Target, the HTH-type transcriptional regulator ImmR from Bacteroidota (possibly one domain of it): METQALKELGRIIREKREEKGLTQIEVADKAELDRNYIGMVERGERNPSYLSLIKIAKGLNITVDQLIKP

Starting binder, a nanobody (VHH): QVQLVESGGGSVQAGGSLRLSCAASGTIERFGTVGWFRQAPGKEREGVAALFVEVGLTYYADSVKGRFTVSLDNAKNTVYLQMNSLKPEDTALYYCAARKILSLWIFRPENYTYWGQGTQVTVSA

A model of the two together, with the target as the first chain:
């Protein structure tokens, strides 16, 4: 259940990154996060904080609200 | 280990107000999200409001926007749901729920790990 939620989060982030034509390294650099971090999140291997999610959204050149789903 | 206890439910007439409380047995700052859900008889449980604890950001279901406000009191380890301008369709059993795992889906009950027992809210026409 928790692992499934982290994988779903990672899938959504990967899809948005791919829509933008960005690499994981490009997103991490823009977000000012460790270069391996985006890959780990996309694979469901990390539970990011909300503040980290804000940084990821910045790296994707979107707002976090564009990721949030009701 | 973690216990959530709702209180503050009751009966009011349409147009009235109630404030629900969700007291946590552990530190509420350990949760990523606290959500309020409700379930009317014969209906599925639905999301009402959510609070991303770390940043204080709140989200509301369209049916309650402008009428309900969620807030946090860290000192009391308690999340509140202020419900104003209540309508008969707000009648339901209200639950608070919490999760530690970040999910972009704010109102999916299956993404919430900890649940209170519920407190009844009844709004008369």
């Amino acid at each position: 259940m928790e692992t499934q939620a982290l994988k779903e989060l990672g899938r959504i982030i990967r899809e948005k990154r791919e829509e933008k034509g960005l690499t994981q390294i490009e997103v991490a650099d823009k977000a000012e996060l460790d270069r391996n971090y985006i890959g780990m999140v996309e694979r469901g291997e990390r539970n990011p904080s909300y503040l980290s999610l804000i940084k990821i959204a910045k790296g994707l050149n979107i707002t976090v609200d564009q990721l949030i789903k009701p | 280990q973690v216990q959530l206890v709702e209180s503050g439910g009751g009966s009011v007439q349409a147009g009235g107000s109630l404030r629900l409380s969700c007291a946590a047995s552990g530190t509420i700052e350990r949760f990523g999200t606290v959500g309020w859900f409700r379930q009317a008889p014969g209906k599925e449980r639905e999301g009402v409001a959510a609070l991303f604890v770390e940043v204080g950001l709140t989200y509301y279901a369209d049916s309650v926007k402008g009428r309900f406000t969620v807030s946090l009191d860290n000192a009391k380890n308690t999340v509140y749901l202020q419900m104003n301008s209540l309508k008969p369709e707000d009648t339901a059993l209200y639950y608070c729920a919490a999760r530690k795992i970040l999910s972009l889906w704010i109102f999916r009950p299956e993404n919430y790990t900890y649940w209170g027992q519920g407190t009844q809210v009844t709004v008369s026409a």

The site spans the target's N-terminal helix (Glu2 to Ile13), the loop from Asn47 to Ser49 with the helix that follows, and the C-terminal stretch from Val64 to Pro70. The nanobody reaches it mainly through CDR2 and CDR3, and its numbering is sequential along the chain. All structures and binding effects here are computed predictions, and none has been measured. Each trial is compared with the reference, the best design up to that point, which is initially the starting binder.

Trial 1 is T113D, in CDR3, and predicted affinity falls. The binder's Thr113 only grazes target Glu2, and the variant cannot be placed with confidence. Repulsion between the new carboxylate and Glu2 is plausible, but so marginal a contact leaves the cause uncertain.

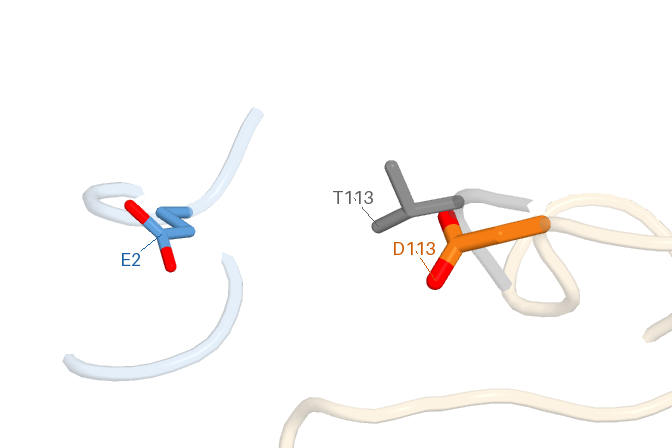
T113D beside target Glu2, with the old side chain in gray, the new one in orange and target residues in blue. The close-ups each come from a single predicted structure, whose polar contacts are dashed; the text follows the consensus of the predictions, so the two can differ.

In trial 2, I101S in CDR3 lowers predicted affinity sharply. The binder's Ile101 rests against target Glu2, Leu6 and Asn47, where the N-terminal helix meets the loop. No reliable pose emerges with serine, which is probably too small and polar to cover Leu6 and its surroundings.

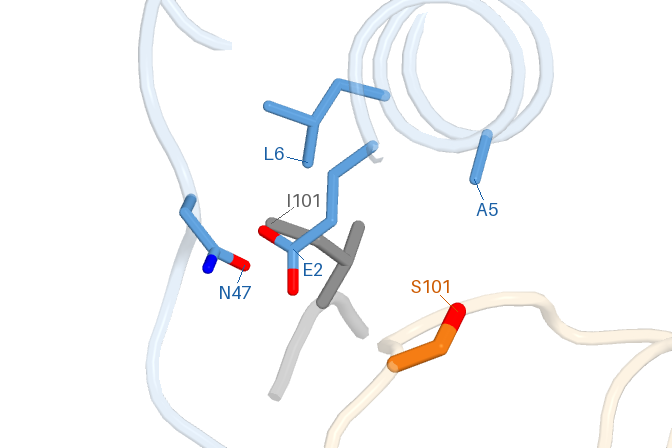
I101S with target Glu2, Ala5, Leu6 and Asn47.

Trial 3 makes the CDR3 substitution L104W, and predicted affinity falls steeply. The binder's Leu104 sits in a hydrophobic pocket of target Leu9, Ile12, Leu53 and Leu67, while its backbone hydrogen-bonds to that of Lys69. The variant's placement is uncertain. Tryptophan is also hydrophobic, so the likely problem is an indole too large for the pocket.

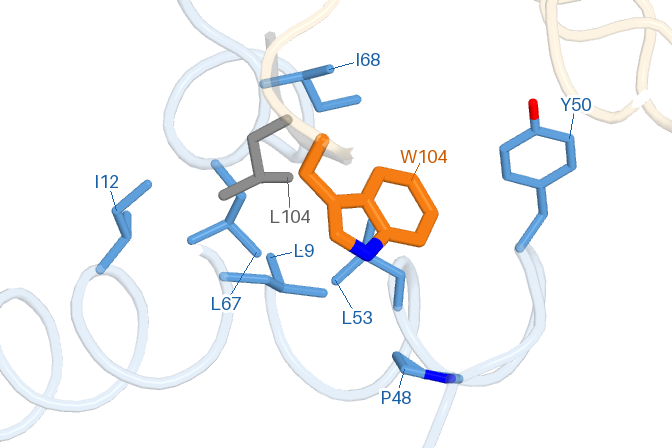
L104W among target residues including Leu9, Ile12, Leu53 and Leu67.

With F107Q in trial 4, predicted affinity drops a long way. The binder's Phe107, in CDR3, lies against target Pro70, and the glutamine variant has no dependable pose. Aromatic rings stack well on proline, an interaction that a flexible, polar amide presumably cannot replace.

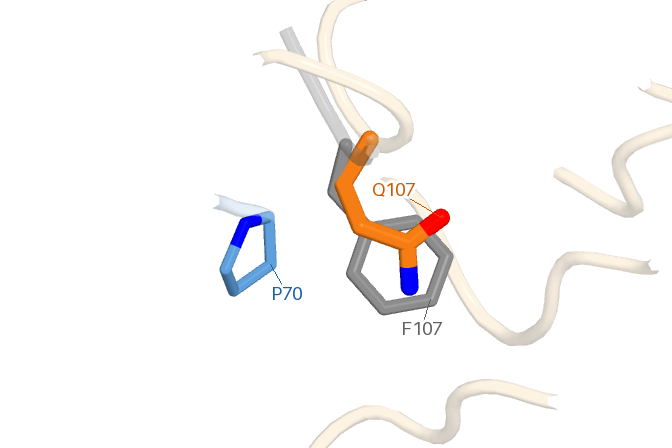
F107Q next to target Pro70.

Trial 5, I106D in CDR3, brings a large fall in predicted affinity. The binder's Ile106 contacts target Ile68 and Pro70 and forms a backbone hydrogen bond with Lys69 between them. The variant is not confidently docked. Aspartate would put a charge against nonpolar side chains, which may also unsettle the backbone pairing.

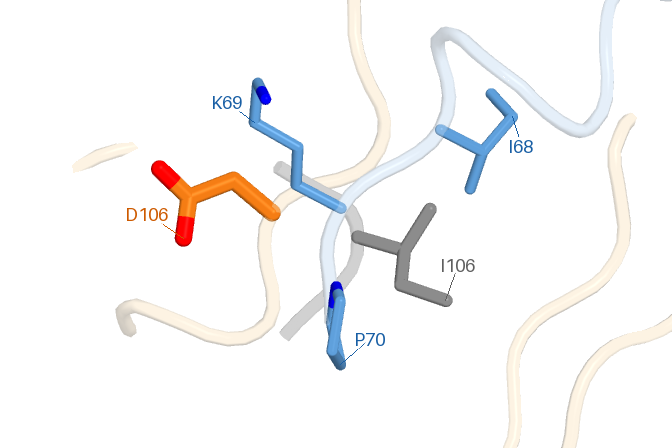
I106D, laid onto the reference pose, with target Ile68, Lys69 and Pro70.

Trial 6 tests I101F, and predicted affinity is essentially unchanged. The binder's Phe101 keeps the contact with target Glu2 and picks up Ala5, while giving up Leu6 and Asn47. The position seems to accept a larger hydrophobic group, with one patch of the helix traded for another. The reference keeps isoleucine.

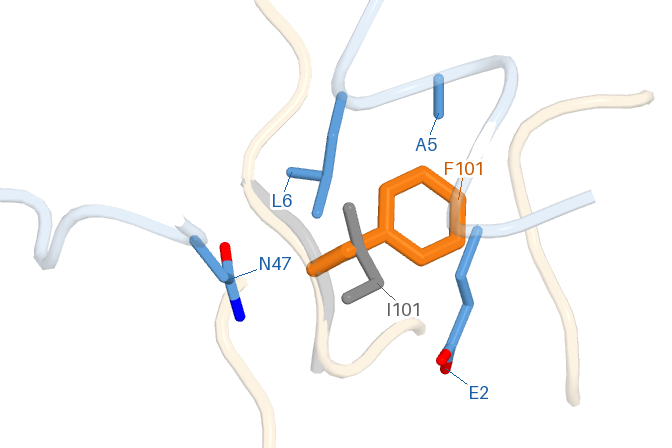
I101F with target Glu2, Ala5, Leu6 and Asn47.

In trial 7, W105L in CDR3, predicted affinity falls. The binder's Trp105 donates a hydrogen bond to target Glu8 and lies along Lys69. There is no trustworthy pose for the variant, but leucine has no side-chain donor and offers less surface to the lysine, and either shortfall could matter.

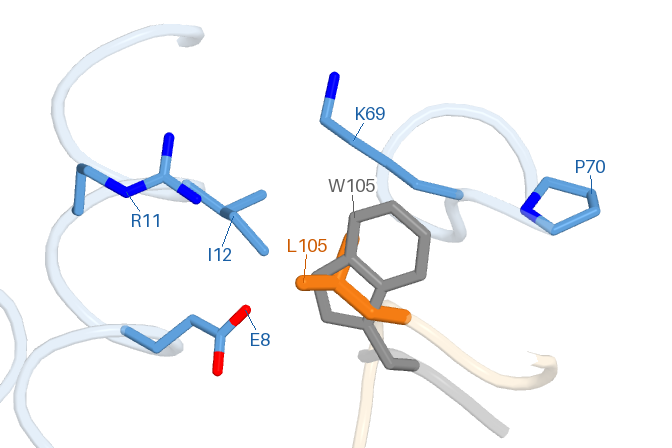
W105L with target Glu8, Arg11, Ile12, Lys69 and Pro70.

Trial 8 introduces F52Y in CDR2, and predicted affinity falls heavily. The binder's Phe52 packs against target Tyr50, and the variant's binding mode is unresolved. Since only a hydroxyl is added, the ring tip may lie where there is neither room nor a partner for a polar group, although the contacts alone do not establish this.

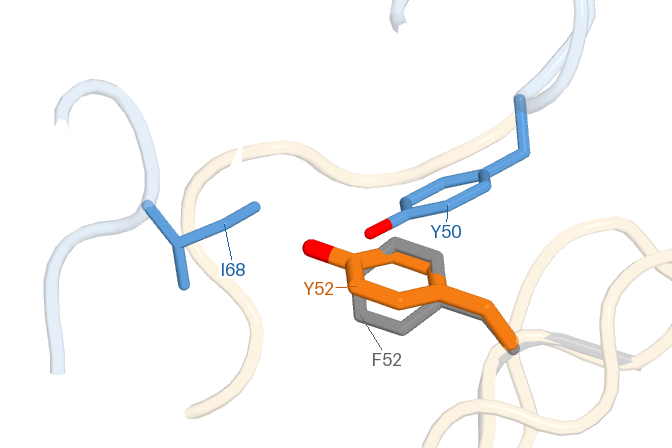
F52Y, laid onto the reference pose, with target Tyr50 and Ile68.

For W105E, in trial 9, the fall in predicted affinity is large. The indole that bridges target Glu8 and Lys69 is gone, and no convincing pose results. Glutamate might in principle pair with Lys69, but it also replaces the donor to Glu8 with a like charge, which may explain why it fares worse than leucine.

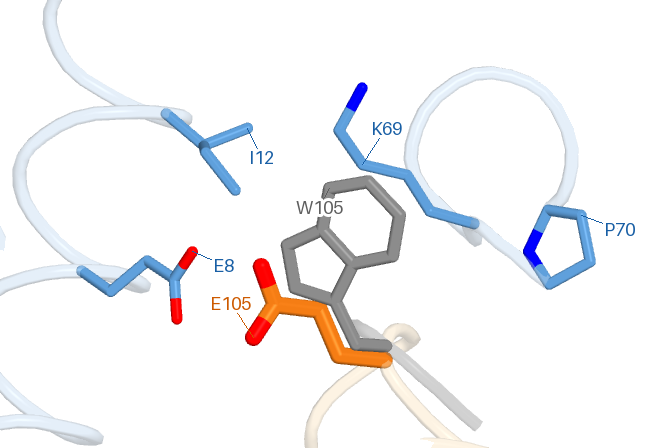
W105E, laid onto the reference pose, with target Glu8, Ile12, Lys69 and Pro70.

Trial 10 is I101P, and predicted affinity ends up far lower. What becomes of the contacts with target Glu2, Leu6 and Asn47 is unclear, as the pose is unreliable. Proline is nonpolar but has little reach and constrains the backbone. It could distort the stretch where the binder's Lys100 and Leu102 both make backbone hydrogen bonds to Asn47.

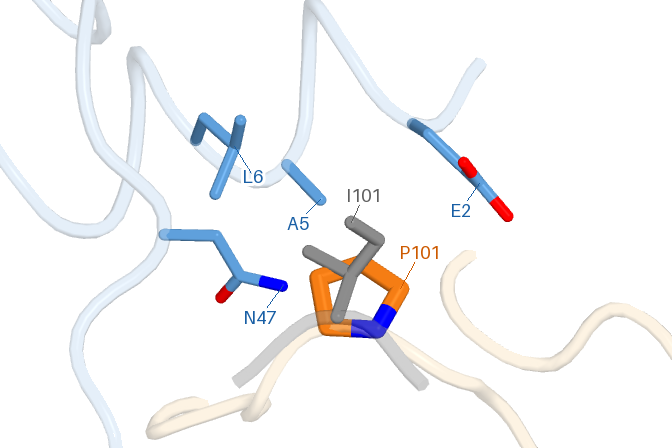
I101P with target Glu2, Ala5, Leu6 and Asn47.

L102F, the CDR3 substitution in trial 11, leaves predicted affinity about level. The binder's Leu102 touches target Leu9, Pro48 and Leu53. Phenylalanine keeps Leu9, Leu53 and the backbone hydrogen bond to Asn47, but exchanges Pro48 for Ile68. Nearby, the binder's Leu104 loses Leu53 and gains Glu8. The ring appears to fit by redistributing contacts without a net benefit, and it is not kept.

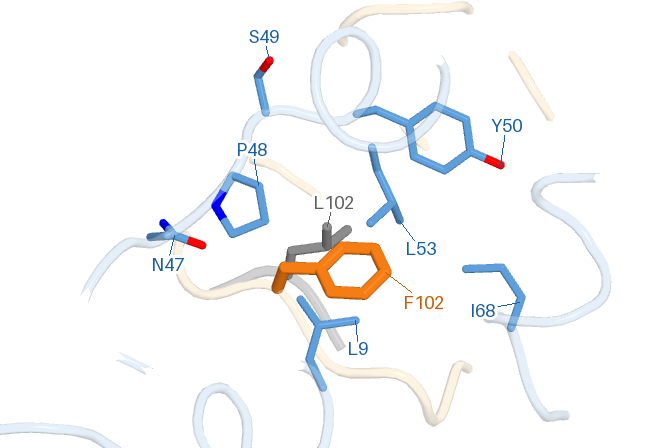
L102F with target residues including Leu9, Asn47, Pro48, Leu53 and Ile68.

Trial 12 tests F107M, and predicted affinity goes down. The aromatic contact with target Pro70 is removed, and the variant cannot be positioned reliably. The loss is smaller than with glutamine, suggesting that hydrophobicity helps here but that a flat ring suits the proline best.

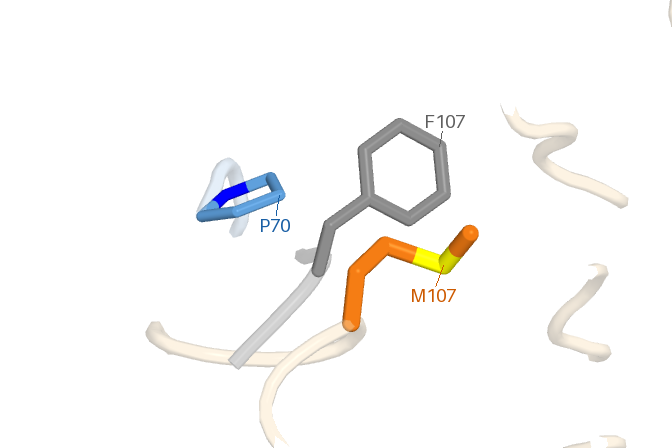
F107M next to target Pro70.

After I101V in trial 13, predicted affinity holds roughly steady. The binder's shorter Val101 retains target Leu6 and lets go of Glu2 and Asn47. Taken with serine, proline and phenylalanine, this suggests that the position needs a nonpolar side chain and an undistorted backbone more than any particular contact. Isoleucine stays in the reference.

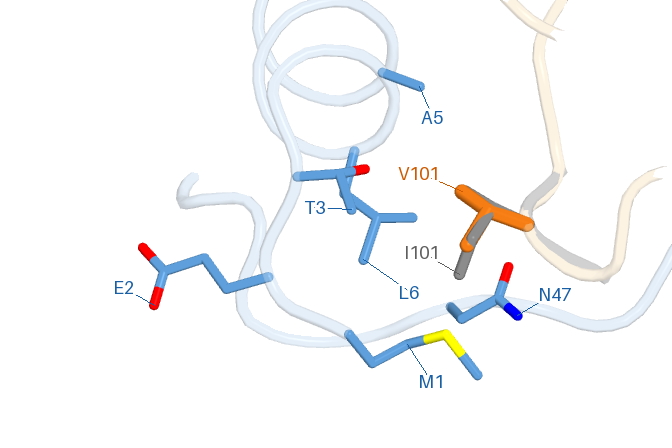
I101V with target residues including Glu2, Ala5, Leu6 and Asn47.

In trial 14, L104G makes predicted affinity plunge. Glycine has no side chain to offer target Leu9, Ile12, Leu53 and Leu67, and the modelled pose is doubtful. It would probably leave the pocket empty and loosen the backbone that pairs with Lys69. With tryptophan also disfavored, the pocket seems to select for intermediate size.

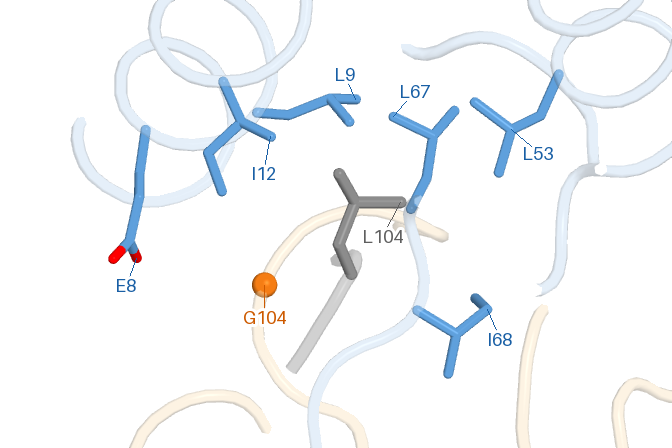
L104G, laid onto the reference pose, with target residues including Leu9, Ile12, Leu53 and Leu67.

Trial 15 makes L57A in CDR2, and predicted affinity rises. The binder's Ala57 still touches target Tyr50, as leucine did. Two other binder residues gain packing contacts, Glu54 with Tyr50 and Tyr59 with Asp65. The smaller side chain may let CDR2 settle closer to the target. This variant becomes the reference.

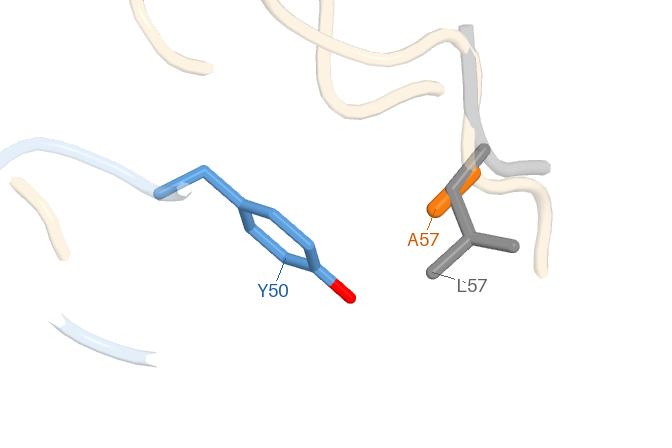
L57A beside target Tyr50.

Trial 16 adds L102M to that reference, and predicted affinity rises strongly. The binder's Met102 preserves leucine's contacts with target Leu9, Pro48 and Leu53 and the backbone hydrogen bond to Asn47, and it also reaches Ser49 and Tyr50. Elsewhere, the binder's Ile101 favors Leu6 over Asn47, and its Glu54 gives up the packing on Tyr50. A long, flexible, unbranched chain can probably follow the target's loop in a way that branched leucine and rigid phenylalanine cannot. The substitution is carried forward.

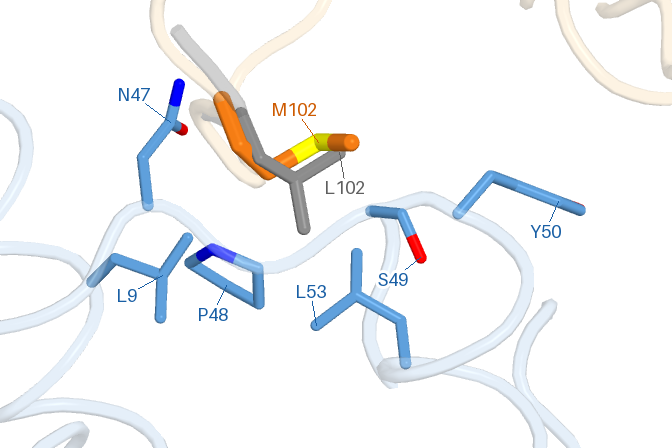
L102M with target Leu9, Asn47, Pro48, Ser49, Tyr50 and Leu53.

The best design overall combines L57A and L102M. Its interface is confidently modelled, and its predicted affinity is far above that of the starting binder.

Final sequence: QVQLVESGGGSVQAGGSLRLSCAASGTIERFGTVGWFRQAPGKEREGVAALFVEVGATYYADSVKGRFTVSLDNAKNTVYLQMNSLKPEDTALYYCAARKIMSLWIFRPENYTYWGQGTQVTVSA

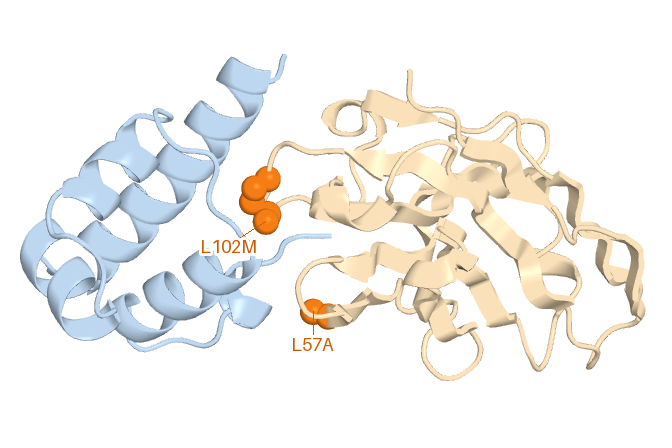
The whole final complex, with the target in pale blue, the binder in pale orange and the side chains that differ from the start as orange spheres.

Against this target, the predictions favor a hydrophobic CDR3 held by backbone hydrogen bonds to Asn47 and Lys69. Binder position 104 does best with leucine in the pocket of target Leu9, Ile12, Leu53 and Leu67, and position 102 with methionine reaching toward Tyr50. Position 101 is more permissive, taking isoleucine, valine or phenylalanine. Along the target's C-terminus, the preferred binder residues are Trp105 between Glu8 and Lys69, nonpolar Ile106 on Ile68 and Pro70, and aromatic Phe107 on Pro70.

In CDR2, the predictions favor Phe52 and a small residue at 57, both against target Tyr50. Other binder contacts persist but were not varied: Glu54 hydrogen-bonds to the backbone of Tyr50 and Leu51, Val55 packs against both, Tyr59 hydrogen-bonds to Asp65, and Arg108 forms a salt bridge with Glu8. The computed outcomes argue against acidic residues at binder positions 105, 106 and 113, serine or proline at 101, a much larger or smaller residue at 104, loss of the ring at 105 or 107, and an added hydroxyl at 52.